# Substitutions in a helical minibinder facing the CRISPR-associated exonuclease Cas4

## The two chains

The target was the CRISPR-associated exonuclease Cas4 from an archaeon, possibly a single domain of it. Cas4 proteins help CRISPR systems acquire new spacers.

Target sequence: MIRDKITAADLMNYAYCPRIVYFTRVINLPQTKSAKQKKGLEKDFSFKKDTNRNKVIKGKSYDSNLIKKYSISLETEEYATKVDCLLINEKLKEAYPLQLKYAKKPLCGFYKTQKLQLLFEAMLIEKVLKYSVPHGYIKYDLSGDLVKIDLNDRQELFEVIEKVKEIIKKEIFPPATKYKKRLVDNCYRRFY

The binder was a minibinder of 63 residues.

Starting binder sequence: DELKEEFKKAFEKAKKKYNEENLVEAFFELLDEFKEKFKKRYGNDKKKFREFMRFAFELLKKR

Structure prediction before any mutation:
Amino acid sequence: MIRDKITAADLMNYAYCPRIVYFTRVINLPQTKSAKQKKGLEKDFSFKKDTNRNKVIKGKSYDSNLIKKYSISLETEEYATKVDCLLINEKLKEAYPLQLKYAKKPLCGFYKTQKLQLLFEAMLIEKVLKYSVPHGYIKYDLSGDLVKIDLNDRQELFEVIEKVKEIIKKEIFPPATKYKKRLVDNCYRRFY
Amino acid sequence: DELKEEFKKAFEKAKKKYNEENLVEAFFELLDEFKEKFKKRYGNDKKKFREFMRFAFELLKKR
Repeated sequence: MIRDKITAADLMNYAYCPRIVYFTRVINLPQTKSAKQKKGLEKDFSFKKDTNRNKVIKGKSYDSNLIKKYSISLETEEYATKVDCLLINEKLKEAYPLQLKYAKKPLCGFYKTQKLQLLFEAMLIEKVLKYSVPHGYIKYDLSGDLVKIDLNDRQELFEVIEKVKEIIKKEIFPPATKYKKRLVDNCYRRFY
Repeated sequence: DELKEEFKKAFEKAKKKYNEENLVEAFFELLDEFKEKFKKRYGNDKKKFREFMRFAFELLKKR
């Protein structure tokens, strides 16, 4: 069991609302997914199966001849993640994580939680698979957008990891997100 | 303990006042308030705070 390891979910939870990390990792509240979340997850799973058959992912700055692998589990002593889609460039010894989203591209371009997931995946790809990871992608199926995300700056990743560790190890009850809707959705629907 | 009972009474009042969405918001406002009350009364007792937080969430769960 990998309960002691920090996961991409921990970082995404921190970015969404730091209190979720306290609820899930310090007081171990059981969680359920909301109906909206469950529906989105099911469609993402179906989309990943379909793109595995199709070798074409629309967008710029993407070489269509890259090797594609799906559902790759990566683990170290401290960290664990699963990479949904990985594009491998053997010539350059590079790999690019790609998130598949059954959603429209947000007006802000992408969510902070999504970039943090890619950054976390990049770190584990480098540690476990020994490829460099200069960027990753988010594919927004409903708007047809492929967004390339620079992953070279790791400072935010390390800052979030340290904050997550502080919450878990020091049992710090952190401030809430100022986005009240996130707090209601997560606390009521996740922990009932 | 007394703080748990204070929280319970405050949450029961909120249950009578608010619909479901507003009740969850009120719950978290109560958590913020009682975090400070807890600190003043018990300081930095991590075990007791975990027990208080689990108590509070059981009330939300069983509402």

Structures and the effects of substitutions alike were computed with a structure prediction model; none was measured.

## The site

The modelled site on Cas4 combined greasy and charged surface. Target residues Y22, F23, V26 and I27 lay on one helix, with R19 near them and L29 and P30 in the loop beyond. E171 and F173 formed a second loop, and L183, V184, Y188, F191 and Y192 lay towards the end of the target chain.

The starting binder met this surface with its second and third helices. On helix 2, V24 and F28 packed against target side chains, D32 formed a salt bridge with target R19, and K35 reached the backbone of target F173. On helix 3, F49, M53 and F57 supplied greasy contacts, while K46, R50 and R54 added positive charge and hydrogen bonds.

## F28 and the basic stretch of helix 3

The first mutant carried two substitutions, F28->Y on helix 2 and L60->N near the end of helix 3. Its predicted affinity was about the same as that of the starting design, which was kept. F28 had packed on target F23, L183 and C187; Y28 kept only F23. L60 had made just a glancing contact with C187, and N60 made no lasting one. Binder E20 gained a hydrogen bond to target Y192, which may have offset some of the loss.

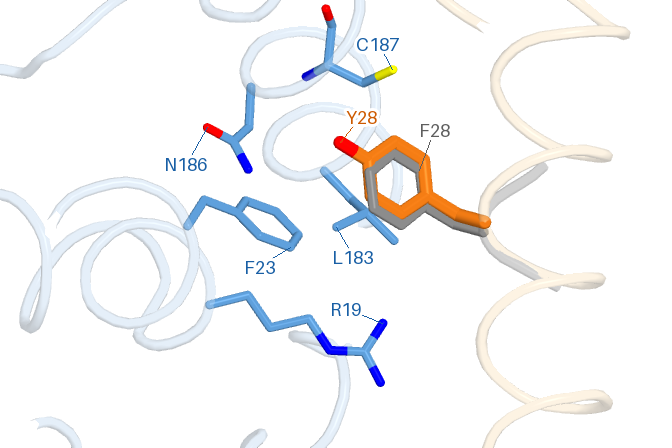
F28->Y, with the old side chain in gray, the new one in orange and target residues R19, F23, L183, N186 and C187 in blue. Here and below, any dashes link polar atoms that lie close in one sampled model; the text goes by what most predictions agree on, which may be fewer bonds.

The second mutant combined E21->R on helix 2 with K46->E and R50->Q on helix 3. It was expected to be a weaker binder than the starting design, which again was retained. The binder settled in a different pose. K46 had bonded to the backbone of target K170 and packed on E171; E46 instead formed a salt bridge with target R19. R50 gave up its salt bridge with E171 and its packing on V26 and I27, and Q50 met F173 and P175. E21 had touched V184 only lightly, and R21 held nothing steadily. Losing two positive charges near acidic E171 probably contributed, but the three substitutions cannot be separated.

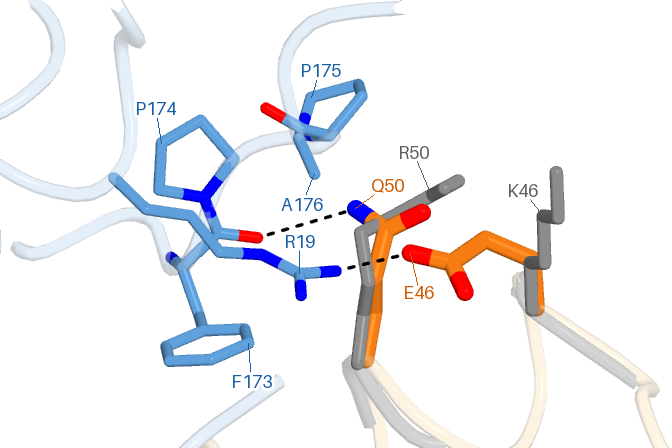
R50->Q and K46->E, with the old binder laid onto the new pose, beside target residues R19, F173, P174, P175 and A176.

## The C-terminal half of helix 3

A single substitution, K61->R, was made near the end of helix 3. Predicted affinity rose, and this mutant became the best design so far. K61 had only brushed target P30, whereas R61 packed on it and hydrogen-bonded to the backbone of P30 and F191. Arginine keeps lysine's positive charge but has more hydrogen-bonding groups, which probably helped. Elsewhere, F28 gained packing on target V184 and Y192.

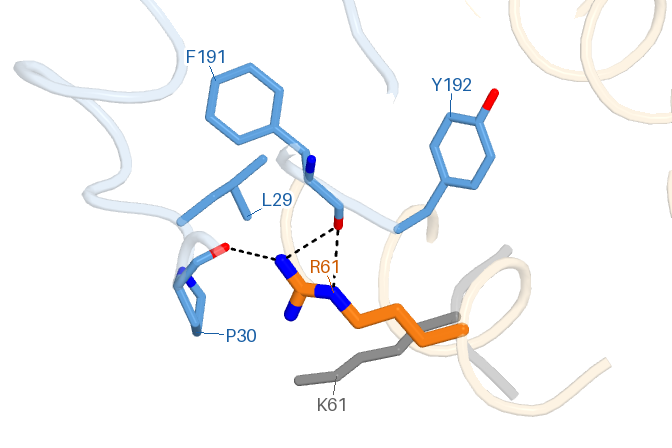
K61->R beside target residues L29, P30, F191 and Y192.

Further back on the same helix, R54->E was tested alone. The predicted effect was strongly negative, and the best design so far stood. R54 had packed on target I27 and hydrogen-bonded to its backbone. With E54 the model could not place the binder confidently, so no new contacts can be read. The likeliest reason is the loss of arginine's bond to I27, along with a reversal of charge.

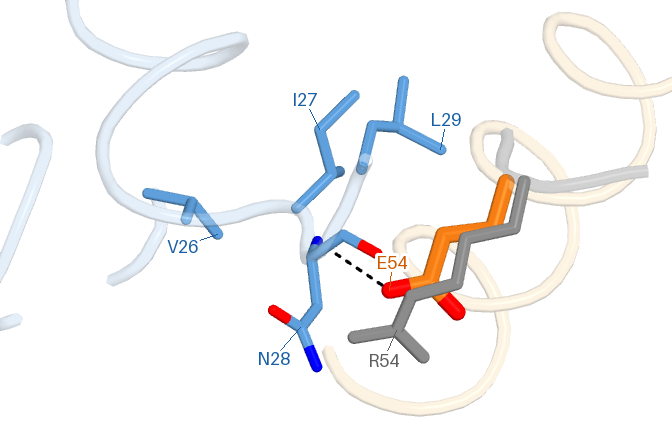
R54->E beside target residues V26, I27, N28 and L29.

The pair F49->Y and R50->K altered two neighbors on helix 3. This mutant was predicted to be a much weaker binder and was not carried forward. F49 had packed on target Y22 and F173; R50 had packed on V26, I27 and E171 and paired with E171's charge. The prediction gave no reliable placement for either new side chain. One possibility is that tyrosine's added hydroxyl suited the greasy pocket poorly, but the pair does not show which substitution mattered.

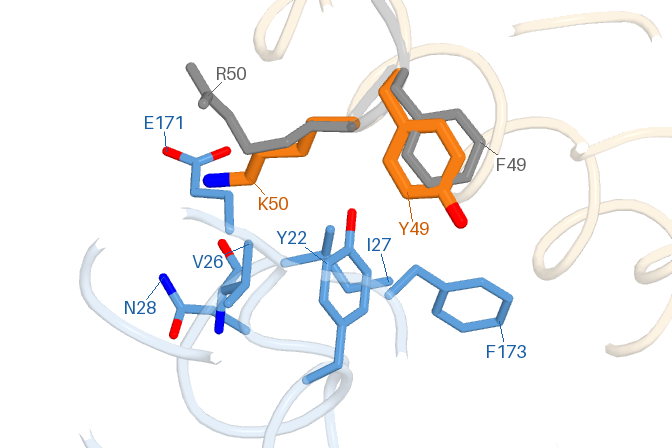
R50->K and F49->Y, with the mutant laid onto the earlier design's pose, beside target residues Y22, V26, I27, N28, E171 and F173.

At the tail of the binder, R61->E was combined with R63->A, the latter in the terminal loop. Predicted affinity fell sharply, leaving the best design so far unchanged. The pose shifted. R61's side-chain bonds to the backbone of target P30 and F191 disappeared; E61 packed on F191, and its own backbone bonded to target R190. R63 had made only a slight contact with Y192, and A63 made a similar one with R190. F28 lost V184, Y188 and Y192, though it gained F173. The loss of R61's bonds probably weighed most, but the pair was not separated.

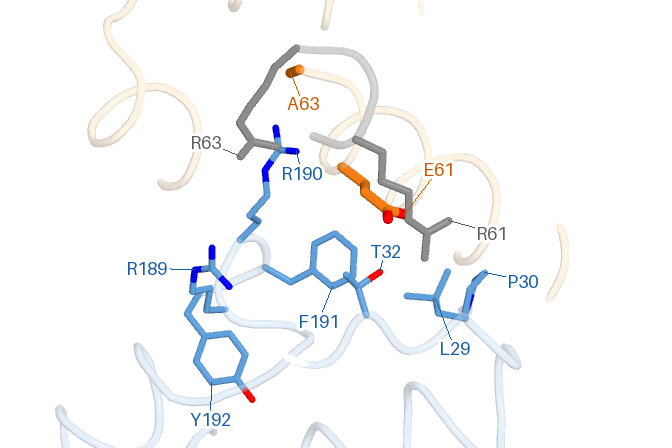
R61->E and R63->A beside target residues L29, P30, T32, R189, R190, F191 and Y192.

## K46, F49 and R54 along helix 3

K46->E, present earlier in a triple mutant, was now made alone. The computed result was a much weaker binder, and the previous design was kept. K46 had hydrogen-bonded to the backbone of target K170 and packed on E171. No trustworthy pose emerged for E46. Placing a negative charge beside acidic E171 would be expected to cause repulsion, a plausible reason for the fall.

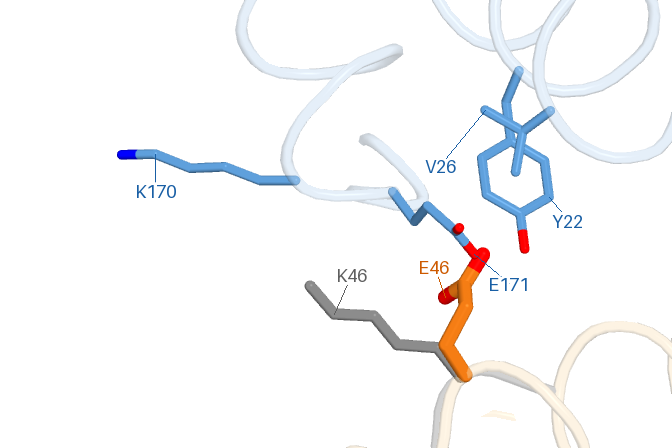
K46->E, with the mutant laid onto the earlier design's pose, beside target residues Y22, V26, K170 and E171.

Position 54 was revisited with R54->F, a large aromatic in place of the arginine. Again the predicted effect was strongly negative, and the substitution was dropped. F54 packed on target L29 and P30, but the packing on I27 and the bond to its backbone were gone. Binder K35 also lost its bond to the backbone of F173. Greasy contact apparently did not make up for the lost hydrogen bonds.

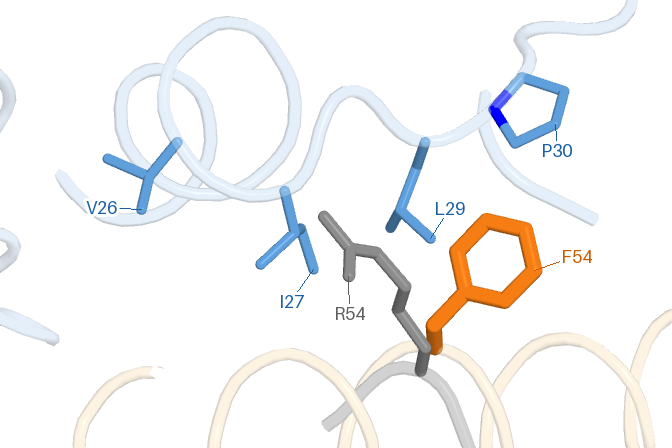
R54->F beside target residues V26, I27, L29 and P30.

A triple mutant joined E25->R on helix 2 to F49->Y and R54->F on helix 3. It was expected to bind far more weakly than the best design so far, which remained in place. E25 had touched target K181 only lightly, while F49 had packed on Y22 and F173, and R54 had held I27. The new side chains had no dependable positions. R54->F had already been harmful alone, so it may account for much of the loss; the other two shares are unknown.

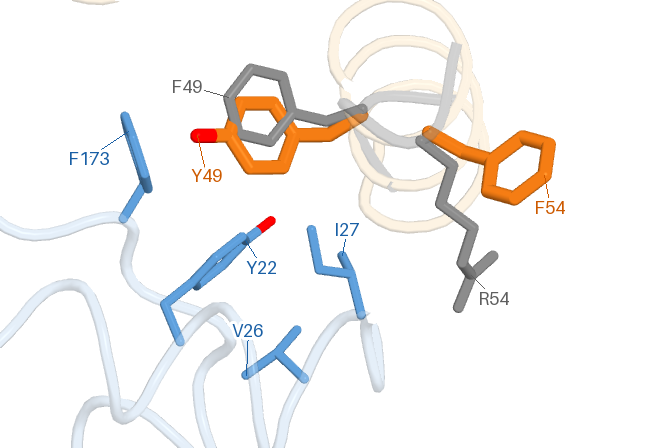
R54->F and F49->Y, with the mutant laid onto the earlier design's pose, beside target residues Y22, V26, I27 and F173.

## Large side chains at 28, and the basic positions of helix 3

F28->W enlarged the aromatic side chain on helix 2. Predicted affinity was essentially unchanged, and F28 was retained. The pose shifted: F28 had packed on target F23, V184, Y188 and Y192, whereas W28 packed on R19, F173 and Y192 and bonded to the backbone of F191. Against these gains, D32 lost its salt bridge with R19, K35 its bond to F173, and F49 its packing on Y22. Gains and losses may roughly have cancelled.

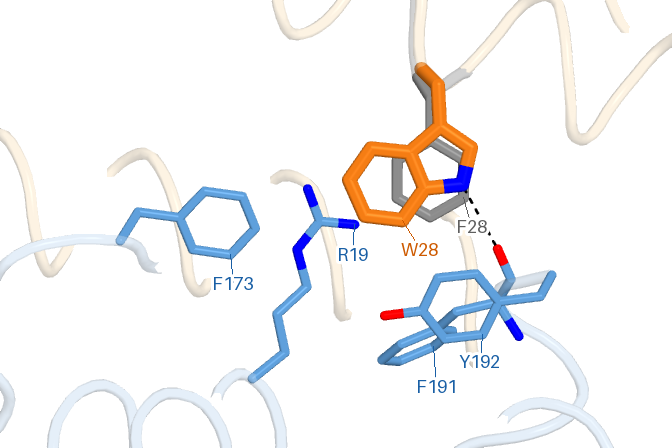
F28->W, with the old binder laid onto the new pose, beside target residues R19, F173, F191 and Y192.

Three helix 3 positions changed together in K46->Y, M53->L and R61->L. The mutant was predicted to be a much weaker binder, and none of the three was kept. K46 had served target K170 and E171, M53 had packed on Y22, I27 and F173, and R61 had held P30 and F191. None of the replacements was placed with confidence. Two positive, hydrogen-bonding side chains were lost at once, a likely cause, though no single substitution can be blamed.

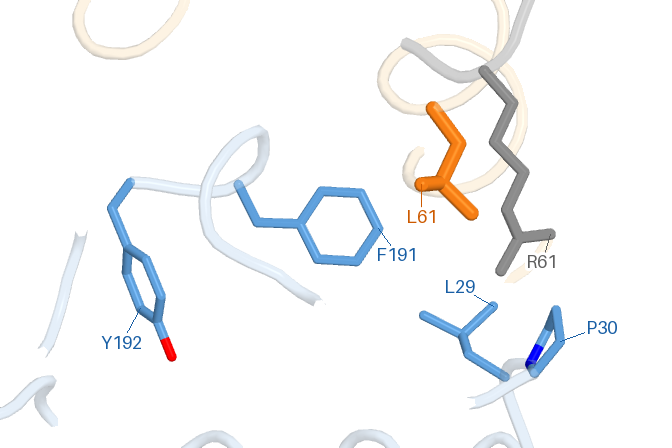
R61->L beside target residues L29, P30, F191 and Y192.

K46->Q and R50->S replaced two basic residues with uncharged polar ones. Predicted affinity dropped by a large margin, so both originals stayed. K46's contacts with K170 and E171, and R50's with V26, I27 and E171, had no reliable counterpart in the mutant. Losing both positive charges near E171 is the simplest explanation, without showing which loss cost more.

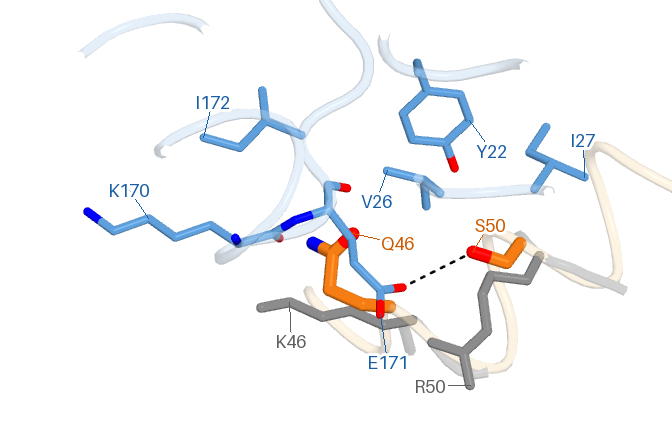
R50->S and K46->Q beside target residues Y22, V26, I27, K170, E171 and I172.

## Helix 2 opposite F173 and R19

E21->D and K35->H were introduced together on helix 2. The pair was expected to be a stronger binder and became the best design so far. Neither residue at 21 made a steady contact. K35 had packed on target F173 and bonded to its backbone; H35 kept the packing and lost the bond, and F28 no longer packed on V184. Histidine's aromatic ring may suit F173, but the contacts do not really explain the gain, nor is it clear which substitution produced it.

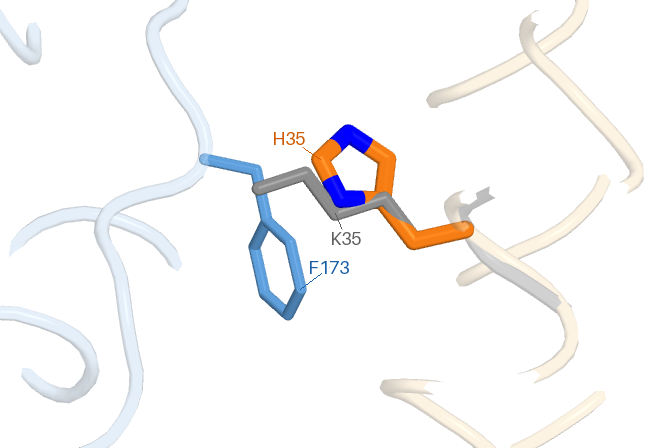
K35->H beside target residue F173.

F27->L on helix 2 was paired with R50->K on helix 3. The predicted effect was negative, and the design with H35 stayed in place. K50 reproduced every contact of R50, including the salt bridge with target E171. F27 had held nothing steadily, and L27 only grazed Y188. Elsewhere, F28 lost F23 and M53 lost I27, which may reflect a slightly looser greasy core. The contacts at 50 do not explain the fall.

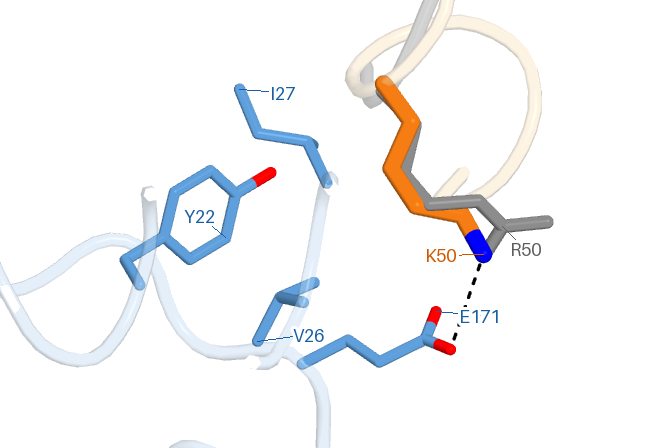
R50->K beside target residues Y22, V26, I27 and E171.

Three substitutions on helix 2 were made together: N22->E, F28->D and D32->T. Predicted affinity rose, and the mutant replaced the best design so far. F28 had packed on target F23, L183, C187 and Y188. D28 kept L183 and Y188, formed a salt bridge with R19 and hydrogen-bonded to Y188, while its backbone also bonded to R19. T32 exchanged D32's salt bridge for a hydrogen bond to the same arginine. L31 gained F23 and F173, and D21 gained V184; position 22 stayed free of steady contacts. Opposite charges at D28 and R19 probably helped, but the three substitutions were not separated.

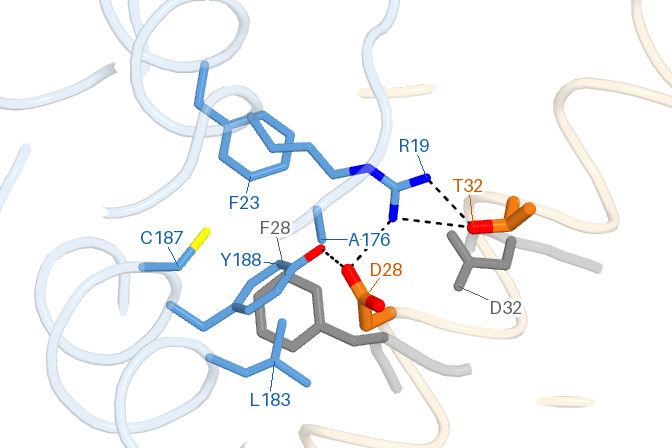
F28->D and D32->T beside target residues R19, F23, A176, L183, C187 and Y188.

## The final complex

That last mutant was the best design overall, and its predicted affinity was far higher than the starting design's. It differed from the start by E21->D, N22->E, F28->D, D32->T, K35->H and K61->R.

Final binder sequence: DELKEEFKKAFEKAKKKYNEDELVEAFDELLTEFHEKFKKRYGNDKKKFREFMRFAFELLRKR

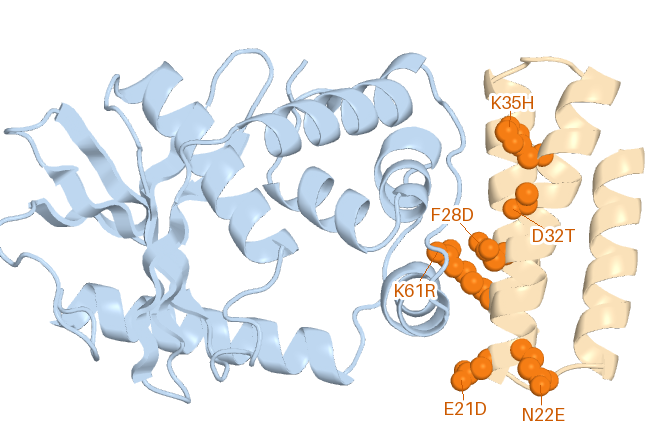
The whole final complex, with the target in pale blue, the binder in pale orange and the side chains that differ from the start as orange spheres.

## What this target wants from a binder

The predictions favored a binder whose third helix carried both greasy and basic side chains. F49, M53 and F57 filled the surface around target Y22, F23, I27 and F173. F57 was never varied, and changes at 49 and 53 came only in losing combinations, so their individual value remains unproven.

The basic positions gave clearer lessons. K46 should stay positive beside E171: glutamate failed alone, and tyrosine and glutamine failed in combinations. R54 should stay arginine, since both glutamate and phenylalanine were harmful alone. At 61, arginine improved on lysine, while glutamate and leucine appeared only in mutants that fell sharply. Arginine is the safest choice at 50, although lysine kept its contacts and the effect there was never isolated.

Helix 2 was more tolerant. Position 28 accepted tryptophan alone, and tyrosine in a pair, with little change; aspartate, facing R19, came with a gain shared with two other substitutions. Threonine at 32 and histidine at 35 also arrived in improved combinations, so they are reasonable but unproven choices. What the predictions most clearly advised against was removing the positive, hydrogen-bonding side chains at 46 and 54.